A surface that mixes charged side chains with exposed nonpolar ones poses a difficult chemical problem: a binder must cover the greasy parts while compensating every charge it takes out of water. The target here, an HTH hxlR-type domain-containing protein from Bacteroidota, presented such a surface across helices, strands and loops. The binder was a nanobody. All structures and changes in binding described here were predicted, and none was measured.

Target sequence: MRKTNSTNSLNEQVLAAHCGVTFAMTLLTGRWKINVLWMLKNGVNRYGQLKNKIAGISEKMLTERLRELEAEGLVIRKDLQTIPPHVEYELSEAGRLLAPILDQLSDWGDEVRFLVPAQSTN

Starting nanobody: QVQLVESGGGLVQAGGSLRLSCAASGSILDFIFMGWYRQAPGKQRELVAAITDYENAAYGDFVKGRFTISRGNAKNTVYLQMNSLSVEDTAVYYCAAAFDPESDDDFDYWGQGTQVTVSS

Computed backbone of the complex, before any changes:
């Protein structure tokens, strides 16, 4: 059975195939997703710690972001069958390549926040 | 609000089997961990079995292969199949659920418990 694709959907697929920035955005877009990656980069590896350090994130959203990041190959989950039970998260090899980029993005954001008009928080 | 409701406890002869069930209901059902603890009179509560949402299981040392934990299709129900029961297995069995427990008593939600009594 064939699906009909919209012109916008086909254009997005073509751009992602030929532009690394567009492809990167397909992986990084989503509320809280960059925040989770940032915390993992900085060594926060437990669900409870992530929930506490990312202000405003719900359990539903954190669980969804972690599952997405794992499915996309940026995050590894380790189920440690200890007593008591234990789960840890970390960046994959692909996710670790993002780490210095996140540092630069943070530096740019810190610089720009005083050069742009005051922003509304959402 | 989350509620855990256990069922399947009761009286059984030594060597027999029981199957415990626990159903979670409420606003949060995506627990990473669900499991079973037990407490006999005068003893500390101890882990029987726990299972993740990816179905990786861990068991207390005393289980020695006699019990099997499993998680239902919707991942908000957990079962404990208990075989080769002995009188030392007599206890109140509690269902528990959590996102990130750090110790045996650090689960976020607990059921009311179900009595298991093994007669010789």

Residues were numbered sequentially along each chain, without an antibody numbering scheme. The starting nanobody served as the first running best.

The first mutant had threonine in place of Pro101, a CDR3 residue whose backbone hydrogen-bonded to the target's Arg46. The mutation improved the predicted grip and was carried forward. Thr101 gave up that bond, but lay against target Pro84 and hydrogen-bonded to the backbone of Pro85. Binder residues Leu47, Thr52 and Ala58 also gained contacts along this target loop. A hydrogen-bond donor, which proline lacks, probably helped to seat the loop.

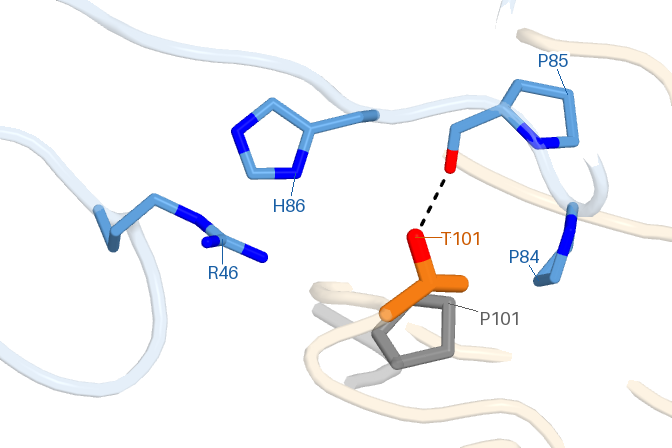
Threonine (orange) in place of Pro101 (gray), with target residues Arg46, Pro84, Pro85 and His86 in blue. Here and below, any dashes link polar atoms that lie close in one sampled model; some don't hold up in repeat predictions, and the text doesn't count them.

Also in CDR3, serine was put in place of Phe99, whose ring rested on the target's helical residues Tyr47 and Glu59. With this mutation, the nanobody was expected to bind far worse than the running best. The complex could not be modelled reliably, leaving the new contacts unknown. Presumably a small polar group could not replace the ring's broad surface.

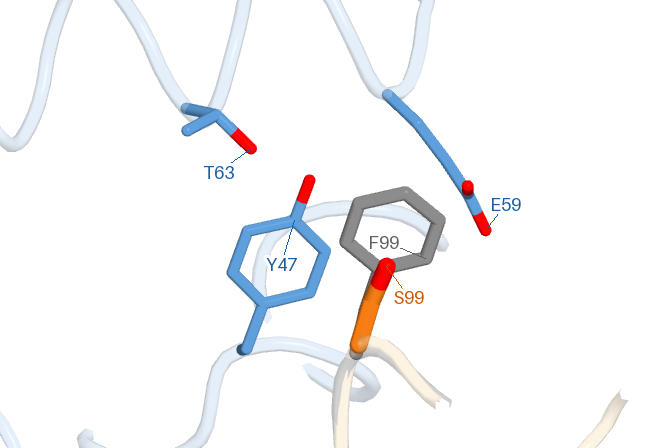
Serine in place of Phe99, with target residues Tyr47, Glu59 and Thr63.

Isoleucine in place of Phe99 exchanged the same ring, lying on target Tyr47 and Glu59, for a branched hydrocarbon. When it was introduced, predicted binding was greatly weakened. No dependable structure emerged, but the result suggested that nonpolar character was insufficient and that the ring's size or flatness mattered.

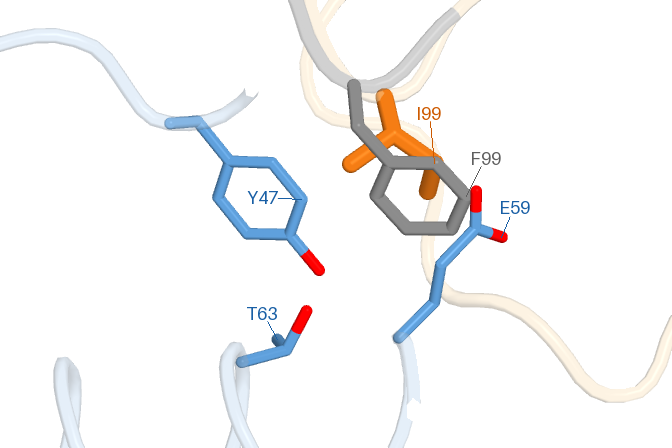
Isoleucine in place of Phe99, with target residues Tyr47, Glu59 and Thr63.

In CDR1, arginine was tried in place of Phe33, which touched the target's Pro85 and Val87. The mutant was predicted to bind far more loosely than the running best. Its position on the target was uncertain. A likely explanation was the cost of pressing a charged, strongly hydrated group against a nonpolar patch.

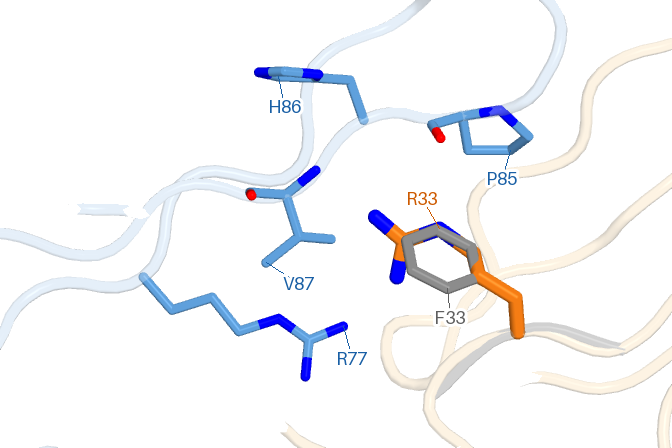
Arginine in place of Phe33, laid onto the earlier design's pose, with target residues Arg77, Pro85, His86 and Val87.

The next mutant carried leucine in place of Tyr54, a CDR2 residue that hydrogen-bonded to target Glu70 and leaned on both Glu70 and Arg77. Computed affinity decreased relative to the running best. Leu54 still met Arg77 but lost Glu70, probably because it had neither tyrosine's reach nor a hydroxyl to offer the carboxylate.

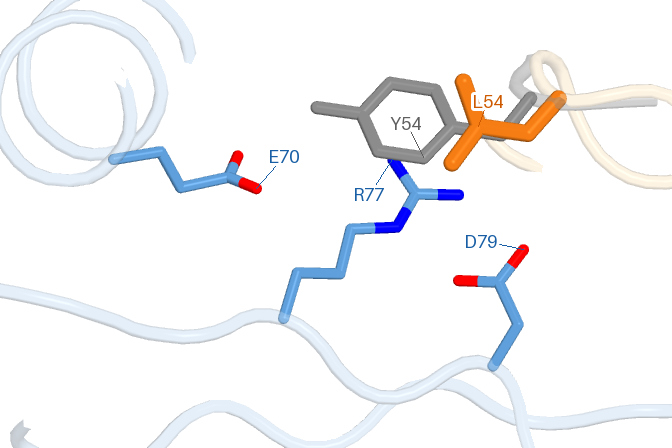
Leucine in place of Tyr54, with target residues Glu70, Arg77 and Asp79.

Asparagine in place of Tyr54 put a small amide where the phenol had spanned target Glu70 and Arg77. Grafting it onto the running best loosened the predicted grip. Asn54 only grazed the target's Arg77 and Asp79. The ability to form hydrogen bonds was apparently of little use in a side chain too short to reach Glu70.

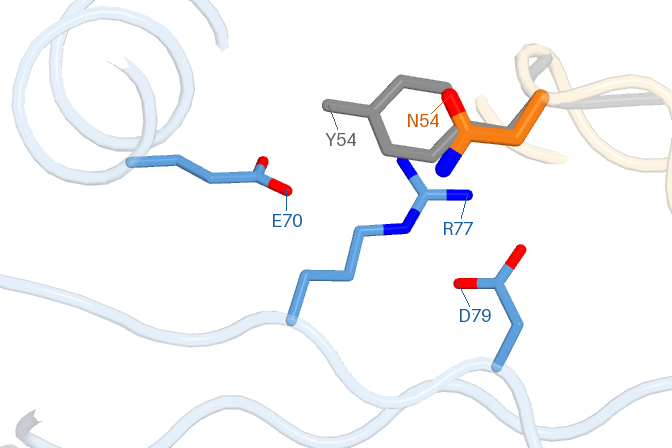
Asparagine in place of Tyr54, with target residues Glu70, Arg77 and Asp79.

Back in CDR3, tyrosine was put in place of Thr101, which engaged target Pro84 and the backbone of Pro85. The nanobody was expected to bind about as well as before, so threonine stayed. Tyr101 kept both interactions and added a backbone hydrogen bond to target Arg46. The tie suggested that the loop contacts shared by these hydroxyl-bearing residues mattered more than their size.

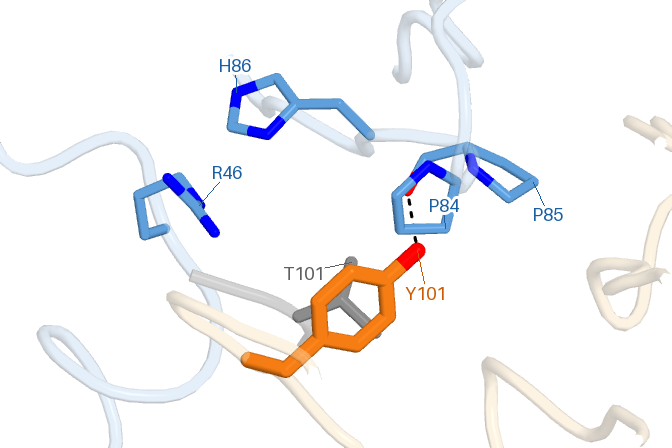
Tyrosine in place of Thr101, with target residues Arg46, Pro84, Pro85 and His86.

Another mutant had threonine in place of Phe99, the ring covering target Tyr47 and Glu59. On its introduction, modelled binding was greatly weakened, and no trustworthy arrangement of the chains was found. Serine, isoleucine and threonine differed in polarity and branching, so their common lack of a large aromatic face was the simplest explanation.

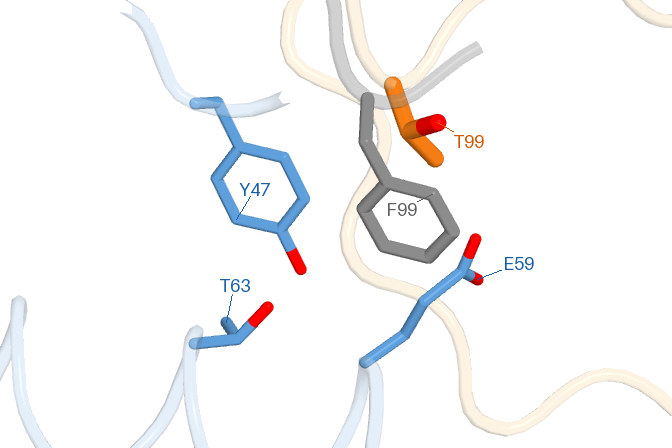
Threonine in place of Phe99, with target residues Tyr47, Glu59 and Thr63.

Phenylalanine was then put in place of Asp100. This CDR3 aspartate nestled against target Arg46, Tyr47 and Gly48, forming a salt bridge with Arg46 and a hydrogen bond to the backbone of Gly48. Binding was predicted to be far looser than for the running best. The model was too uncertain to show new contacts, but a phenyl ring could supply neither polar interaction, which probably accounted for the loss.

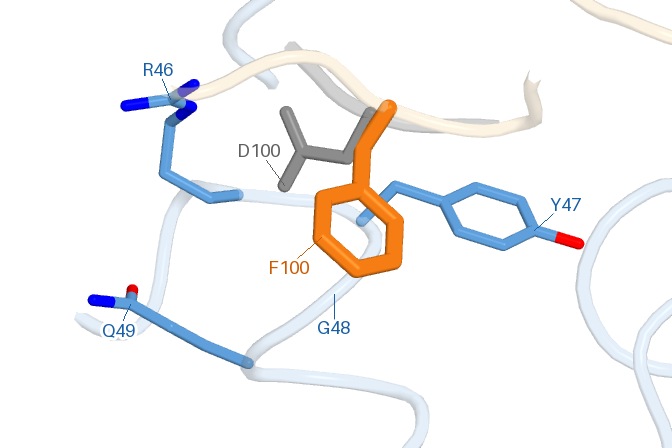
Phenylalanine in place of Asp100, with target residues Arg46, Tyr47, Gly48 and Gln49.

Glutamate in place of Asp100 lengthened the acid facing target Arg46, Tyr47 and Gly48 by a methylene group. Predicted affinity fell, and aspartate was retained. Glu100 preserved the salt bridge and the hydrogen bond, yet no longer sat snugly against Gly48. The site thus seemed to select for length as well as charge.

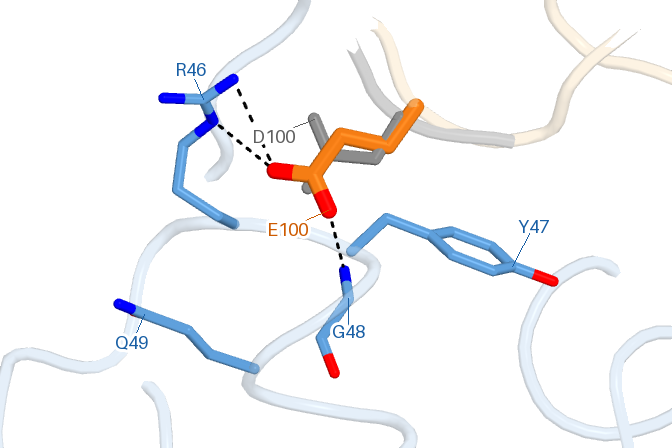
Glutamate in place of Asp100, with target residues Arg46, Tyr47, Gly48 and Gln49.

In CDR2, isoleucine was tried in place of Tyr59, which only brushed the target's Ile83. The mutation left the computed grip essentially unchanged and was not kept. Ile59 was just as peripheral, although the binder's Ala58 lost its contact with Ile83. Position 59 probably contributed little with either side chain.

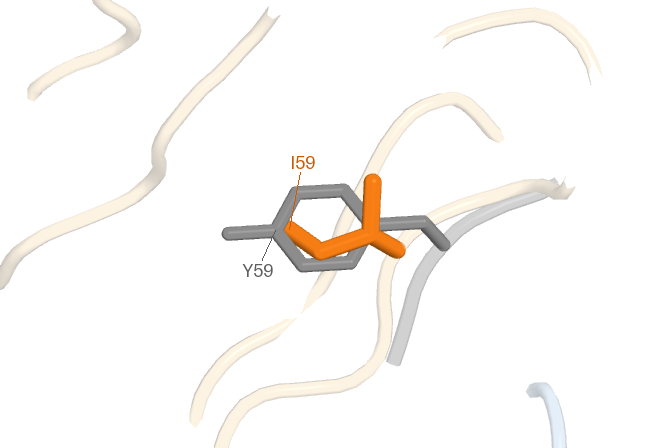
Isoleucine in place of Tyr59, with no target residue close enough to be drawn.

The following mutant had aspartate in place of Ile28, a CDR1 residue in glancing contact with target Glu59. With this mutation, the nanobody was expected to bind better, and it became the running best. Asp28 lay against the target's Lys60 and formed a salt bridge with it. The gain plausibly came from trading an underused nonpolar group for a charge complementary to the helix.

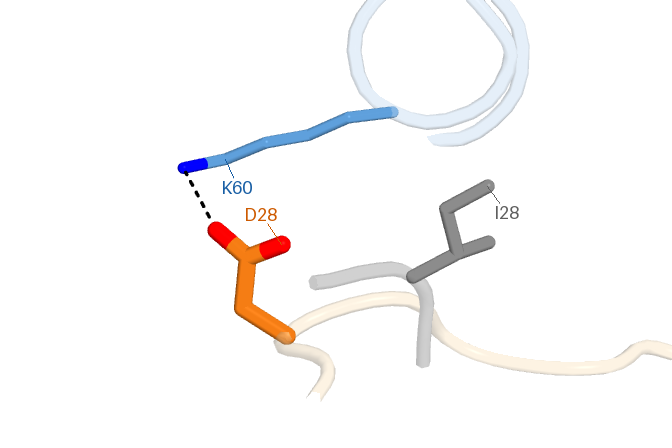
Aspartate in place of Ile28, with the old binder laid onto the new pose beside target Lys60.

Glycine was next put in place of Ala58, a CDR2 residue touching target Ile83 and Pro85. When it was introduced, predicted binding remained about the same, and alanine stayed. Gly58 scarcely reached Pro85, and the binder's Thr52 lost contact with that proline. Meanwhile, binder Asn56 exchanged its hydrogen bond to target Asp79 for one to the backbone of Leu80. These shifts were presumably minor or offset one another.

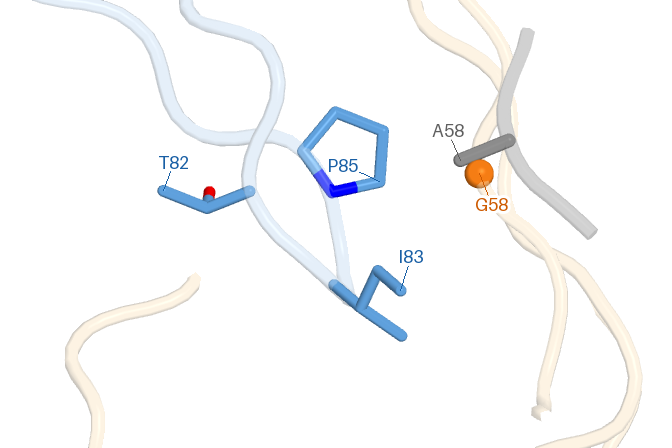
Glycine in place of Ala58, with target residues Thr82, Ile83 and Pro85.

Nearby in CDR2, leucine was put in place of Asn56, which rested on target Asp79 and hydrogen-bonded to it. The mutant was predicted to bind more tightly than the running best and replaced it. Leu56 gave up the hydrogen bond but stretched along the target's Asp79, Leu80 and Gln81. The model also gained packing of binder Tyr54 against Asp79 and binder Thr101 against Pro84, plus a hydrogen bond from the backbone of binder Ala57 to Gln81. Broader contact and better-seated neighbours apparently outweighed the lost bond.

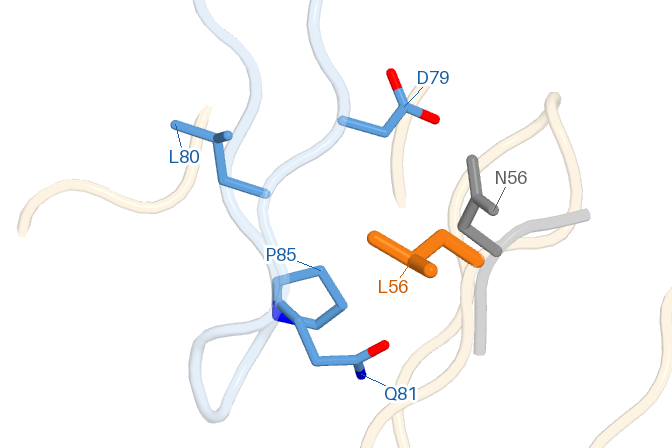
Leucine in place of Asn56, with target residues Asp79, Leu80, Gln81 and Pro85.

With Leu56 present, glycine was again tried in place of Ala58, which still touched target Ile83 and Pro85. Computed affinity roughly matched the running best, which was retained. Gly58 skimmed the target's Gln81, Thr82 and Pro85, binder Thr52 again parted from Pro85, and binder Asp108 came near the like-charged target Glu59. In both backgrounds, alanine's methyl group seemed dispensable.

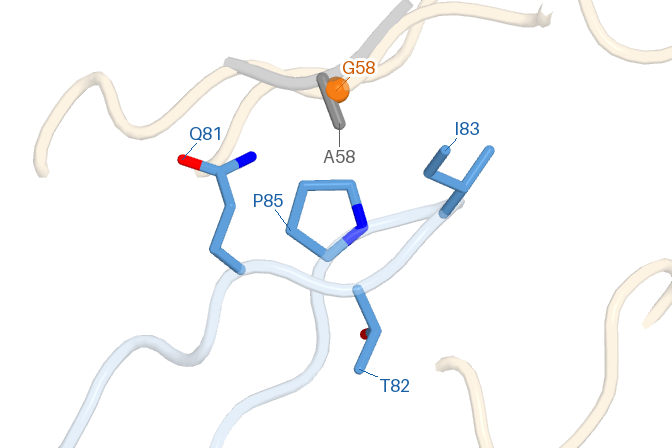
Glycine in place of Ala58, with target residues Gln81, Thr82, Ile83 and Pro85.

In CDR1, tyrosine was put in place of Asp30, which lay against target Arg67 in a salt bridge. Adding this mutation loosened the modelled grip, so it was set aside. Tyr30 still touched Arg67 but could not pair with its charge, and the binder's Asp28 lost its close packing with target Lys60. Mere contact with the arginine was probably a poor substitute for an ion pair.

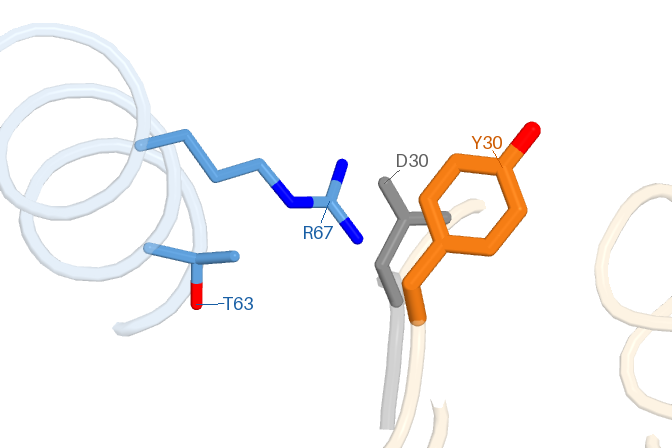
Tyrosine in place of Asp30, with target residues Thr63 and Arg67.

Tryptophan in place of Ala58 set an indole ring where a methyl group had met target Ile83 and Pro85. This nanobody was expected to bind far worse than the running best. Trp58 touched both residues, but the binder's Leu47, Thr52 and Phe107 lost their contacts with target Ile83, Pro85 and Pro84, respectively. Since glycine had been tolerated, excess bulk was the likely cause, wedging the target loop away from its other partners.

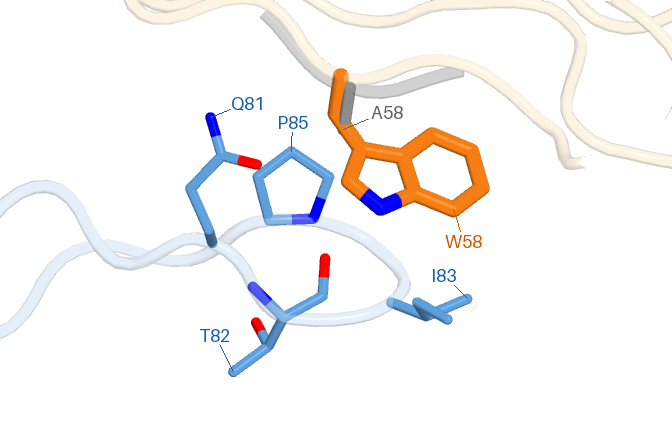
Tryptophan in place of Ala58, with target residues Gln81, Thr82, Ile83 and Pro85.

The best design overall combined threonine in place of Pro101, aspartate in place of Ile28 and leucine in place of Asn56. It was predicted to bind far better than the starting nanobody, and its interface was modelled with confidence.

Final nanobody: QVQLVESGGGLVQAGGSLRLSCAASGSDLDFIFMGWYRQAPGKQRELVAAITDYELAAYGDFVKGRFTISRGNAKNTVYLQMNSLSVEDTAVYYCAAAFDTESDDDFDYWGQGTQVTVSS

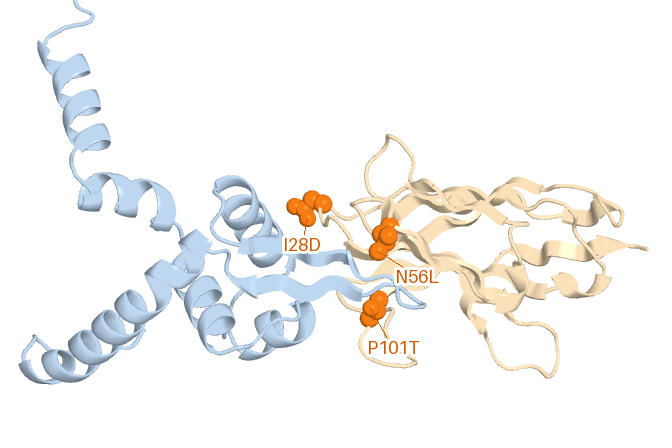
The final complex, with the target pale blue, the binder pale orange and the side chains that differ from the start as orange spheres.

Taken together, the predictions favored a binder with aromatic rings at positions 99 and 33: Phe99 against target Tyr47 and Glu59, and Phe33 against target Pro85, His86 and Val87. They also favored acids opposite the target's basic residues, with Asp28 facing Lys60, Asp30 facing Arg67 and Asp100 facing Arg46, where even glutamate fitted less well. The binder's Asp53 paired similarly with target Arg67 and Arg77, though it was never varied. Elsewhere, the preferred residues were tyrosine at 54 to reach target Glu70, leucine at 56 to lie along target Asp79 to Gln81, and threonine or tyrosine at 101 to engage target Pro84 and the Pro85 backbone.

The changes to avoid, according to the models, were a smaller nonaromatic residue at binder position 99 or 54, arginine at 33, an aromatic ring in place of the acid at 30 or 100, and great bulk at 58, where alanine or glycine left room for the target's loop.